Engineer: The target is an RES family NAD+ phosphorylase from Ectothiorhodospiraceae.

Target sequence: MRLYRISRRPHAEDRTGEGARLVGGRWNHKGLPALYFAEHPALCALELMVHNRIDREVAPTEFVLVAAEVPDDSVHRIDQMVDDPADVGSRWLESGESLILDVPSVLLPHSRNMVINPVHPRMAEVSIEILAAVPFDNRLTE

Starting minibinder sequence: SFAERFIELFQEYISNPNLTKSDMRREFREFLREFRSSAASDDDDDDFIFASFSEDTLMEIFDFLLDIFEEERQ

Backbone model:
Amino acid sequence: MRLYRISRRPHAEDRTGEGARLVGGRWNHKGLPALYFAEHPALCALELMVHNRIDREVAPTEFVLVAAEVPDDSVHRIDQMVDDPADVGSRWLESGESLILDVPSVLLPHSRNMVINPVHPRMAEVSIEILAAVPFDNRLTE
Amino acid sequence: SFAERFIELFQEYISNPNLTKSDMRREFREFLREFRSSAASDDDDDDFIFASFSEDTLMEIFDFLLDIFEEERQ
């Protein structure tokens, strides 16, 4: 199956999940590497717009749309939002149970975000490529 | 909501081979006019954020995604 993210160009082809390991994410505590994707490119764009509205002081950079081709037979699905997604996601990362955690998007609960465990043995089956530069400037909103 | 309609338009484009990019641009512009008028009432937290972007920026992102979904449709 094909997953998408928008990231800054220097990190576009990252397979390590180092960014999430350093700062944490919605579904991981600091110290655990994770890669965050969405099921649709349009969801990626919506999430980026919300993020840049909040983090307006981020320096200008080029964003790119990235696709990942992933296996569809190593997925654990969480149907509904949970009270402590960082704890649930961290337990899943530590378990090594599946390559992918399929979770609801906070922005659109019927849409899916996908967390990839970069240290899972099946990470070797994941291919990542840059599709296009995104026409987005994080200084456009005031 | 903006987010729901935004996604819905791309689903329509993918599922209907008779829809053109021009059709989708026209439909999105019509939606933006209605959205920006009602979003001034502060009815939805996320809608407030999306309304803070200029129409030109929203159209540019929409056009970019139409090009991505055009490749997917073929």
């Amino acid at each position: 199956m094909r997953l998408y993210r928008i990231s800054r160009r220097p990190h576009a082809e990252d397979r390590t999940g180092e960014g999430a390991r350093l700062v944490g994410g919605r579904w991981n505590h600091k110290g655990l590497p994770a890669l965050y994707f969405a099921e649709h490119p349009a969801l990626c764009a919506l999430e980026l717009m919300v993020h840049n509205r909040i983090d307006r002081e981020v320096a200008p950079t080029e964003f790119v749309l990235v696709a990942a081709e992933v296996p569809d037979d190593s997925v654990h699905r969480i149907d509904q939002m949970v009270d402590d997604p960082a704890d649930v996601g961290s337990r899943w990362l530590e378990s090594g149970e599946s390559l992918i955690l399929d979770v609801p998007s906070v922005l659109l609960p019927h849409s899916r975000n996908m967390v990839i465990n970069p240290v899972h043995p099946r990470m070797a089956e994941v291919s990542i490529e840059i599709l296009a530069a995104v026409p987005f400037d994080n200084r456009l909103t005031e | 909501s903006f987010a729901e309609r935004f996604i819905e338009l791309f689903q329509e484009y993918i599922s209907n081979p008779n829809l053109t990019k021009s059709d989708m641009r026209r439909e999105f512009r019509e939606f933006l006019r209605e959205f920006r008028s009602s979003a001034a009432s502060d009815d939805d937290d996320d809608d407030f954020i999306f309304a803070s972007f200029s129409e030109d920026t929203l159209m540019e992102i929409f056009d970019f995604l139409l090009d991505i979904f055009e490749e997917e449709r073929q």

Analyst: All structures and outcomes here come from computation, not from measurement.

Engineer: What do F64Y and L65A, both in the binder's fourth helix, do to the starting design?

Analyst: They are predicted to impair binding severely. Originally, binder F64 lies against target L65 and the stretch from A132 to P135, while binder L65 covers target P41 and A42. The candidate has no reliably placed complex to inspect. A hydroxyl on a nonpolar patch and a shortened leucine are both plausible costs.

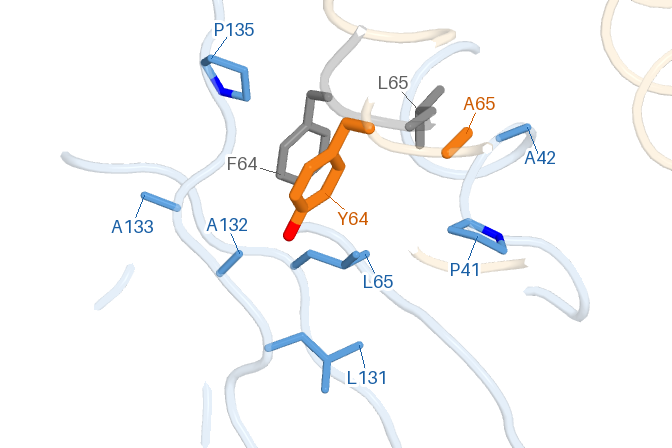
F64Y and L65A near target P41, A42, L65 and P135, with old side chains gray, new ones orange and target residues blue. The close-ups each come from a single predicted structure, whose polar contacts are dashed; the description keeps to bonds found in a majority of the models.

Engineer: How about F10Y in the first helix with E60S in the fourth?

Analyst: This candidate ranks higher and becomes the incumbent. Tyrosine keeps the phenylalanine's contact with target A42, while serine only grazes target P135, where the glutamate rested. Binder L65 gains target A45, and binder F69 loses target P41. Removing a charge beside proline may help, but neither mutation can be credited alone.

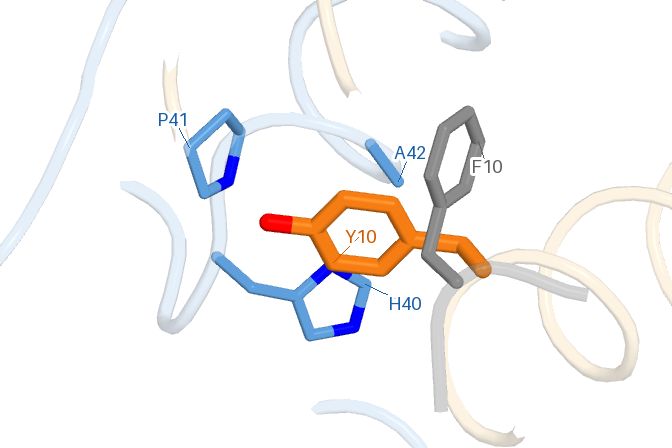
F10Y beside target H40, P41 and A42.

Engineer: With those carried forward, what about A3G, F53Y and I61P?

Analyst: The calculation disfavors them. In the loop after the third helix, Y53 gains hydrogen bonds to the backbone of target M49, N52 and I54. However, glycine nearly lets go of target L46 and L108, and positions 53 and 61 both lose target F136. Glycine and proline also tend to destabilize helices, which may outweigh the new bonds.

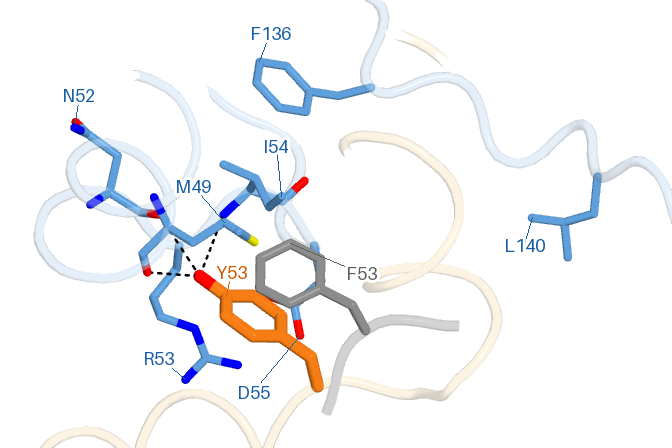
F53Y among target M49, N52, R53, I54 and F136.

Engineer: And F6E, S52L and F64I?

Analyst: A much weaker binder is expected, with no dependable docking. In the incumbent, F6 meets target A42 and L46, S52 skims target R53 and L140, and F64 spans the patch around target V134. Glutamate would put a charge against nonpolar residues and isoleucine lacks the broad ring, so either could be responsible.

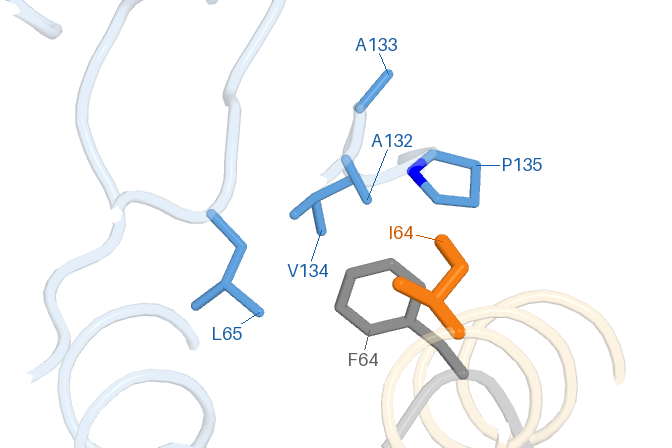
F64I beside target L65 and A132 to P135.

Engineer: What happens with Y10D and E72R?

Analyst: The ranking falls far below the incumbent's. Binder E72, late in the fourth helix, forms a salt bridge with target R2 and a hydrogen bond with target Y4. Arginine keeps the hydrogen bond but loses the bridge, bringing like charges near each other. Aspartate still touches target A42, though a charge probably suits that methyl group poorly.

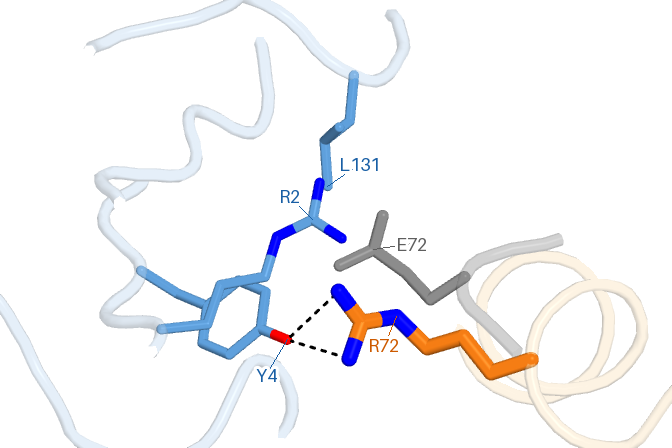
E72R near target R2, Y4 and L131.

Engineer: Suppose the mutations are F50V and E72I.

Analyst: Predicted binding suffers badly. From the third helix, F50 covers target L46, M49 and V50, whereas valine makes no lasting contact. Isoleucine rests against target Y4 but supplies neither the hydrogen bond nor the bridge to R2. A new salt bridge from binder D45 to target R53 apparently cannot compensate.

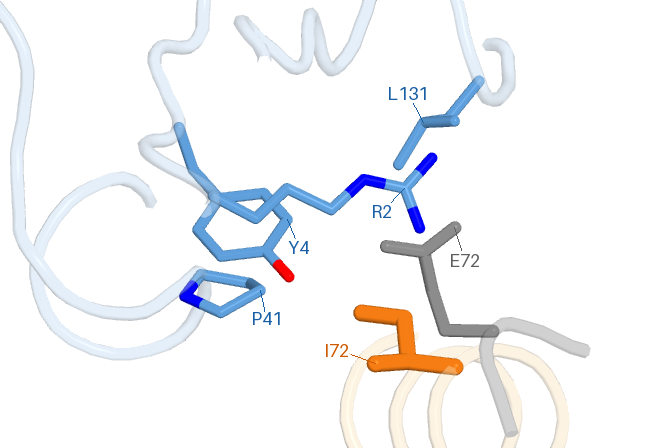
E72I near target R2, Y4, P41 and L131.

Engineer: How do D46F, F50L and I68M fare?

Analyst: They are strongly disfavored. Binder D46 only brushed target V50 and L107, and phenylalanine finds no steady partner there. L50 loses the ring's hold on the target helix. Methionine adds target L131 to the existing contact with target L65, but binder E72 loses its bonds to R2 and Y4. Extra hydrophobic bulk seems of little use when established contacts disappear.

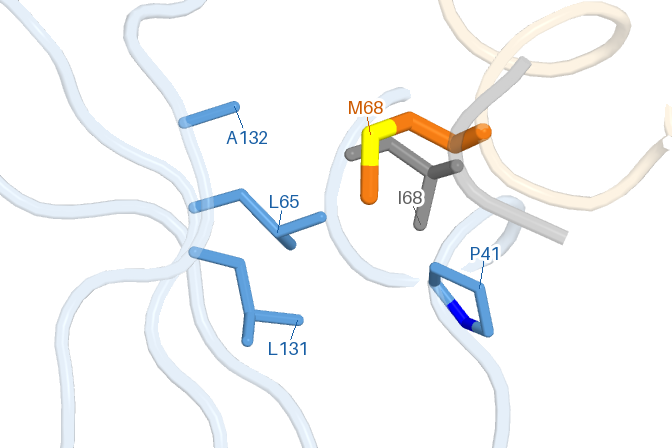
I68M among target P41, L65, L131 and A132.

Engineer: What about I7L and Q11K in the first helix, together with F53Y?

Analyst: This combination is predicted to improve binding and becomes the incumbent. Y53 keeps target M49 and F136, trades L140 for R53, and hydrogen-bonds to N52 and the M49 backbone. Tyrosine plausibly suits this spot because it offers both a ring and a polar tip. L7 keeps target L108 and exchanges A42 and L46 for H40, which K11, like the glutamine, hardly reaches. Binder S52 also gains a hydrogen bond to target R53. The credit belongs to the set, since F53Y lost with different partners.

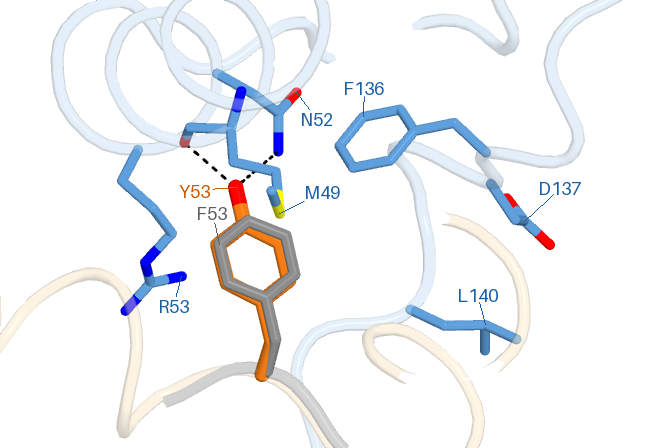
F53Y with target M49, N52, R53 and F136.

Engineer: Keeping those three, what do S52D and L65A do?

Analyst: The candidate ranks lower. Aspartate turns the serine's hydrogen bond with target R53 into a salt bridge, but alanine at binder position 65 retains only target A42, giving up P41 and A45. Binder F64 also loses target A133. The lost nonpolar coverage may matter more than the added charge pair.

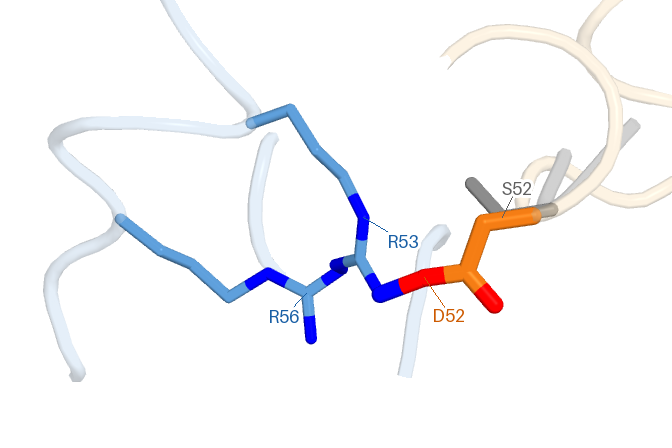
S52D near target R53 and R56.

Engineer: And N18S with I68V?

Analyst: The ranking is essentially unchanged, so the incumbent stays. Binder position 18 lies in a loop, with no steady target contact before or after. Valine touches target L65 as isoleucine does, suggesting that the extra carbon contributes little.

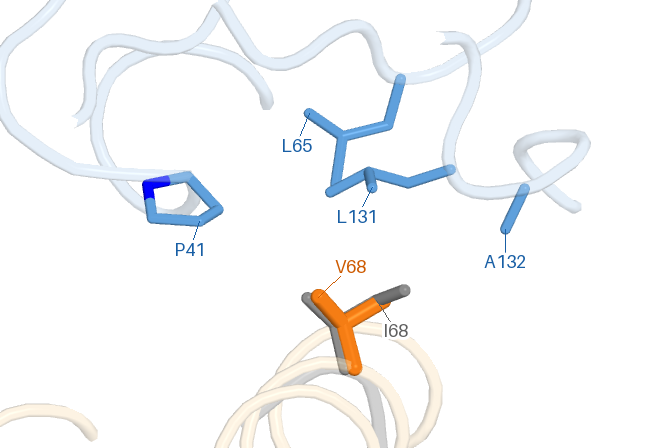
I68V near target P41, L65, L131 and A132.

Engineer: What if Y10M and F64M put methionine at both positions?

Analyst: That is expected to be a weaker binder. M10 still meets target A42. M64 holds target A132, V134 and P135 but loses target L65 and A133. A flexible chain probably covers this patch less well than a flat ring, although Y10M may share the cost.

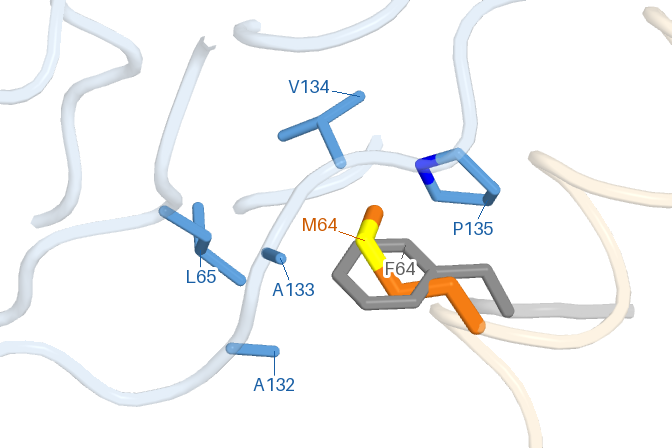
F64M beside target L65 and A132 to P135.

Engineer: How does the calculation treat A3S, L7R and S54R?

Analyst: It disfavors them. S3 preserves the alanine's contacts with target L46, L107 and L108. R7 keeps target H40 and L108 and adds a hydrogen bond to S111, while loop position 54 loses a faint touch on target E142. The contacts alone don't explain the drop, though polar groups among leucines may pay for shedding water.

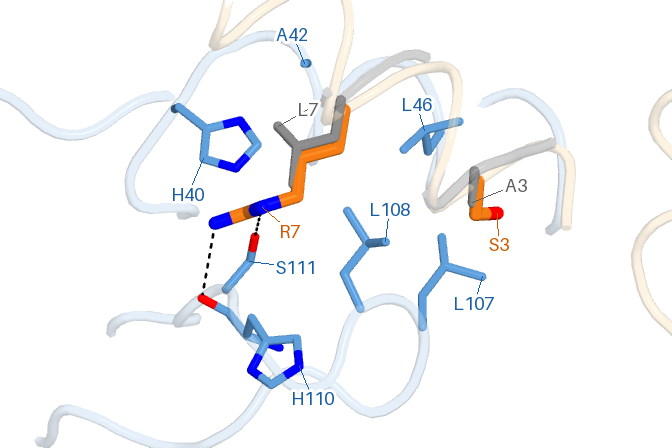
L7R and A3S near target H40, L46, L107, L108 and S111.

Engineer: What about I68V with E71K?

Analyst: It comes out about level, and neither mutation is kept. Valine again maintains the contact with target L65. Binder position 71 has no persistent partner with either charge, which likely explains why the reversal is tolerated.

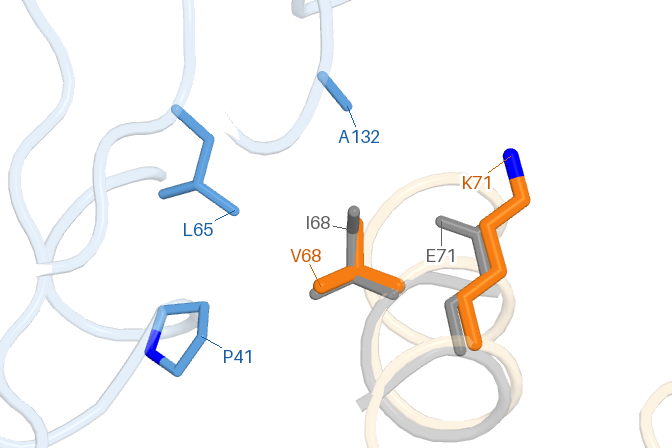
I68V and E71K with target P41, L65 and A132.

Engineer: And F64H with I68M?

Analyst: Binding is predicted to be greatly impaired. Histidine retains only target P135 from the phenylalanine's patch, and methionine shifts from target L65 to V134. Binder Y53 also loses target F136 and its bond to N52. A smaller, more polar ring seems a poor substitute here, though its effect isn't separated from the methionine's.

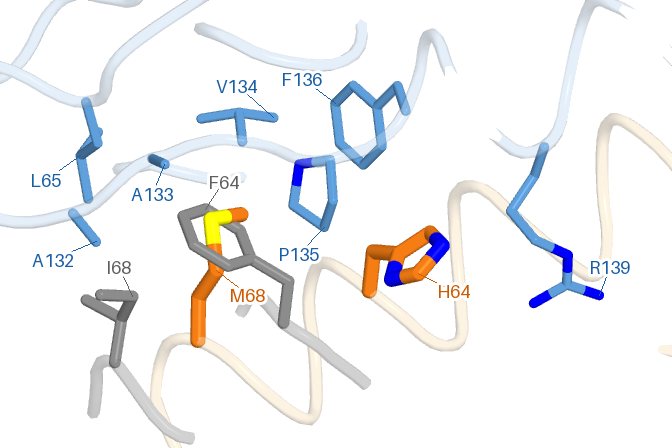
F64H and I68M near target L65 and A132 to F136.

Engineer: What comes of F50L and I68L?

Analyst: They rank much lower. L50 reaches target M49 and V50 but misses L46, while L68 keeps target L65 and adds P41. Elsewhere, binder Y53 loses its bond to target N52, and binder F64 loses target A133. As with the earlier replacements at position 50, the likely lesson is that an aliphatic side chain cannot match the ring's reach.

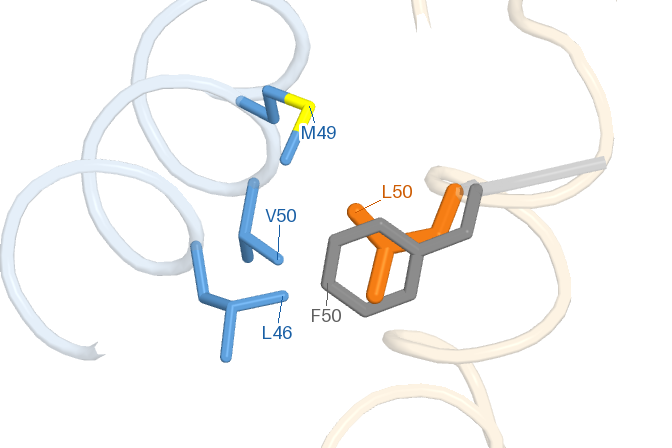
F50L against target L46, M49 and V50.

Engineer: How about F2L and E4I, at the start of the first helix?

Analyst: A weaker binder is expected. F2 rests on target L46, which leucine scarcely reaches. Isoleucine at position 4 only skims target L108, as glutamate did. The pair appears to give up a useful contact without getting one back.

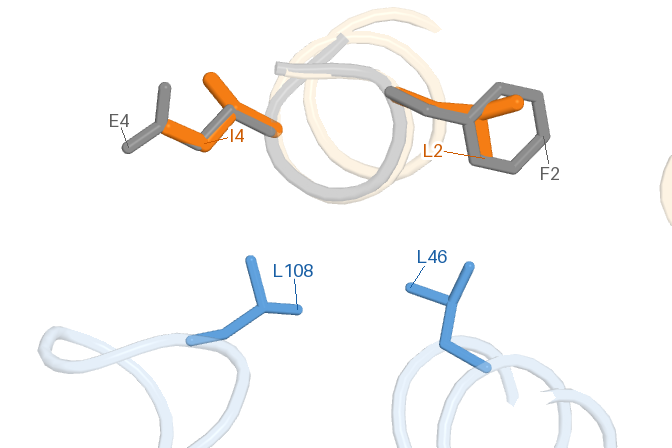
F2L and E4I near target L46 and L108.

Engineer: What is the effect of Y10F, S38A and A51G?

Analyst: The candidate falls below the incumbent. F10 still touches target A42, and binder positions 38 and 51 have no steady target contact either way. Further off, binder L65 loses target A45 and binder E72 loses its bridge to target R2. The missing hydroxyl or a glycine in the third helix could shift the fit, but the cause is unresolved.

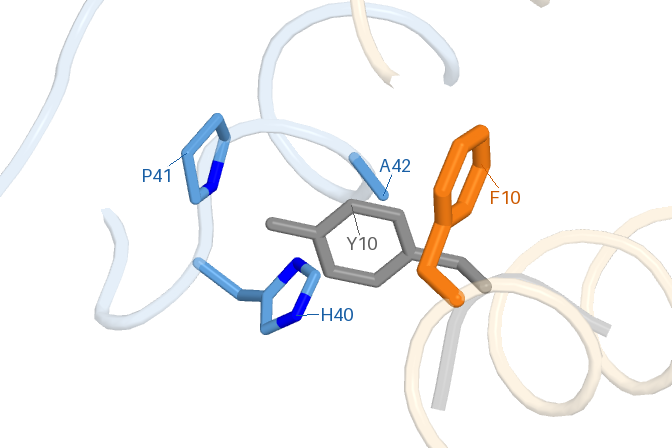
Y10F beside target H40, P41 and A42.

Engineer: And R26A and F28M in the second helix, with I68V?

Analyst: The calculation finds little difference, and the incumbent remains. Neither second-helix position engages the target before or after, and valine still meets target L65. Binder A3 loses target L46 and binder F6 loses target A42, without an evident penalty.

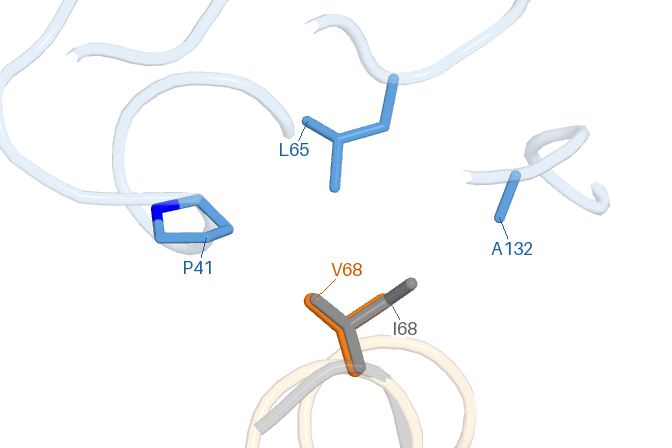
I68V near target P41, L65 and A132.

Engineer: Which design comes out best overall?

Analyst: The one carrying I7L, F10Y, Q11K, F53Y and E60S. It ranks far above the starting design, and its interface is confidently predicted.

Final sequence: SFAERFLELYKEYISNPNLTKSDMRREFREFLREFRSSAASDDDDDDFIFASYSEDTLMSIFDFLLDIFEEERQ

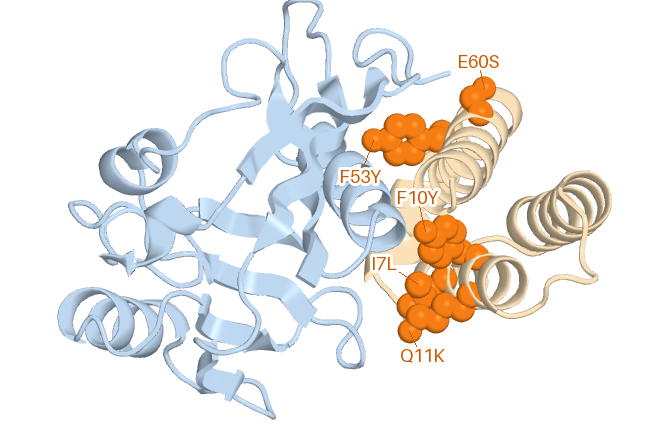
The whole final complex, with the target pale blue, the binder pale orange and side chains that differ from the start as orange spheres.

Engineer: What does this target want from a binder?

Analyst: The predictions favor broad nonpolar coverage with a few well-placed polar bonds. Binder F50 covers target L46, M49 and V50, and F64 covers target L65 and A132 to P135. Every candidate replacing either ring ranks lower, although always with other mutations present.

Around them, the favored design uses F2, A3, F6 and L7 on the surface that includes target L46 and L108, and Y10 on target A42. Binder I49 meets target V50 and R53, I61 meets M49 and F136, and a full-sized leucine at 65 spans P41, A42 and A45. Position 68 accepts isoleucine or valine.

For polar contacts, the predictions favor tyrosine at 53, bonding to target N52 and the M49 backbone, serine at 52 by target R53, and glutamate at 72 for target R2 and Y4. Binder positions 18, 26, 28 and 71 appear tolerant.

They argue against shrinking the hydrophobic side chains that carry the interface, placing charges on nonpolar patches, removing the acid at 72, or putting glycine or proline into the helices. An extra hydrogen bond or salt bridge does not by itself make a candidate rank higher.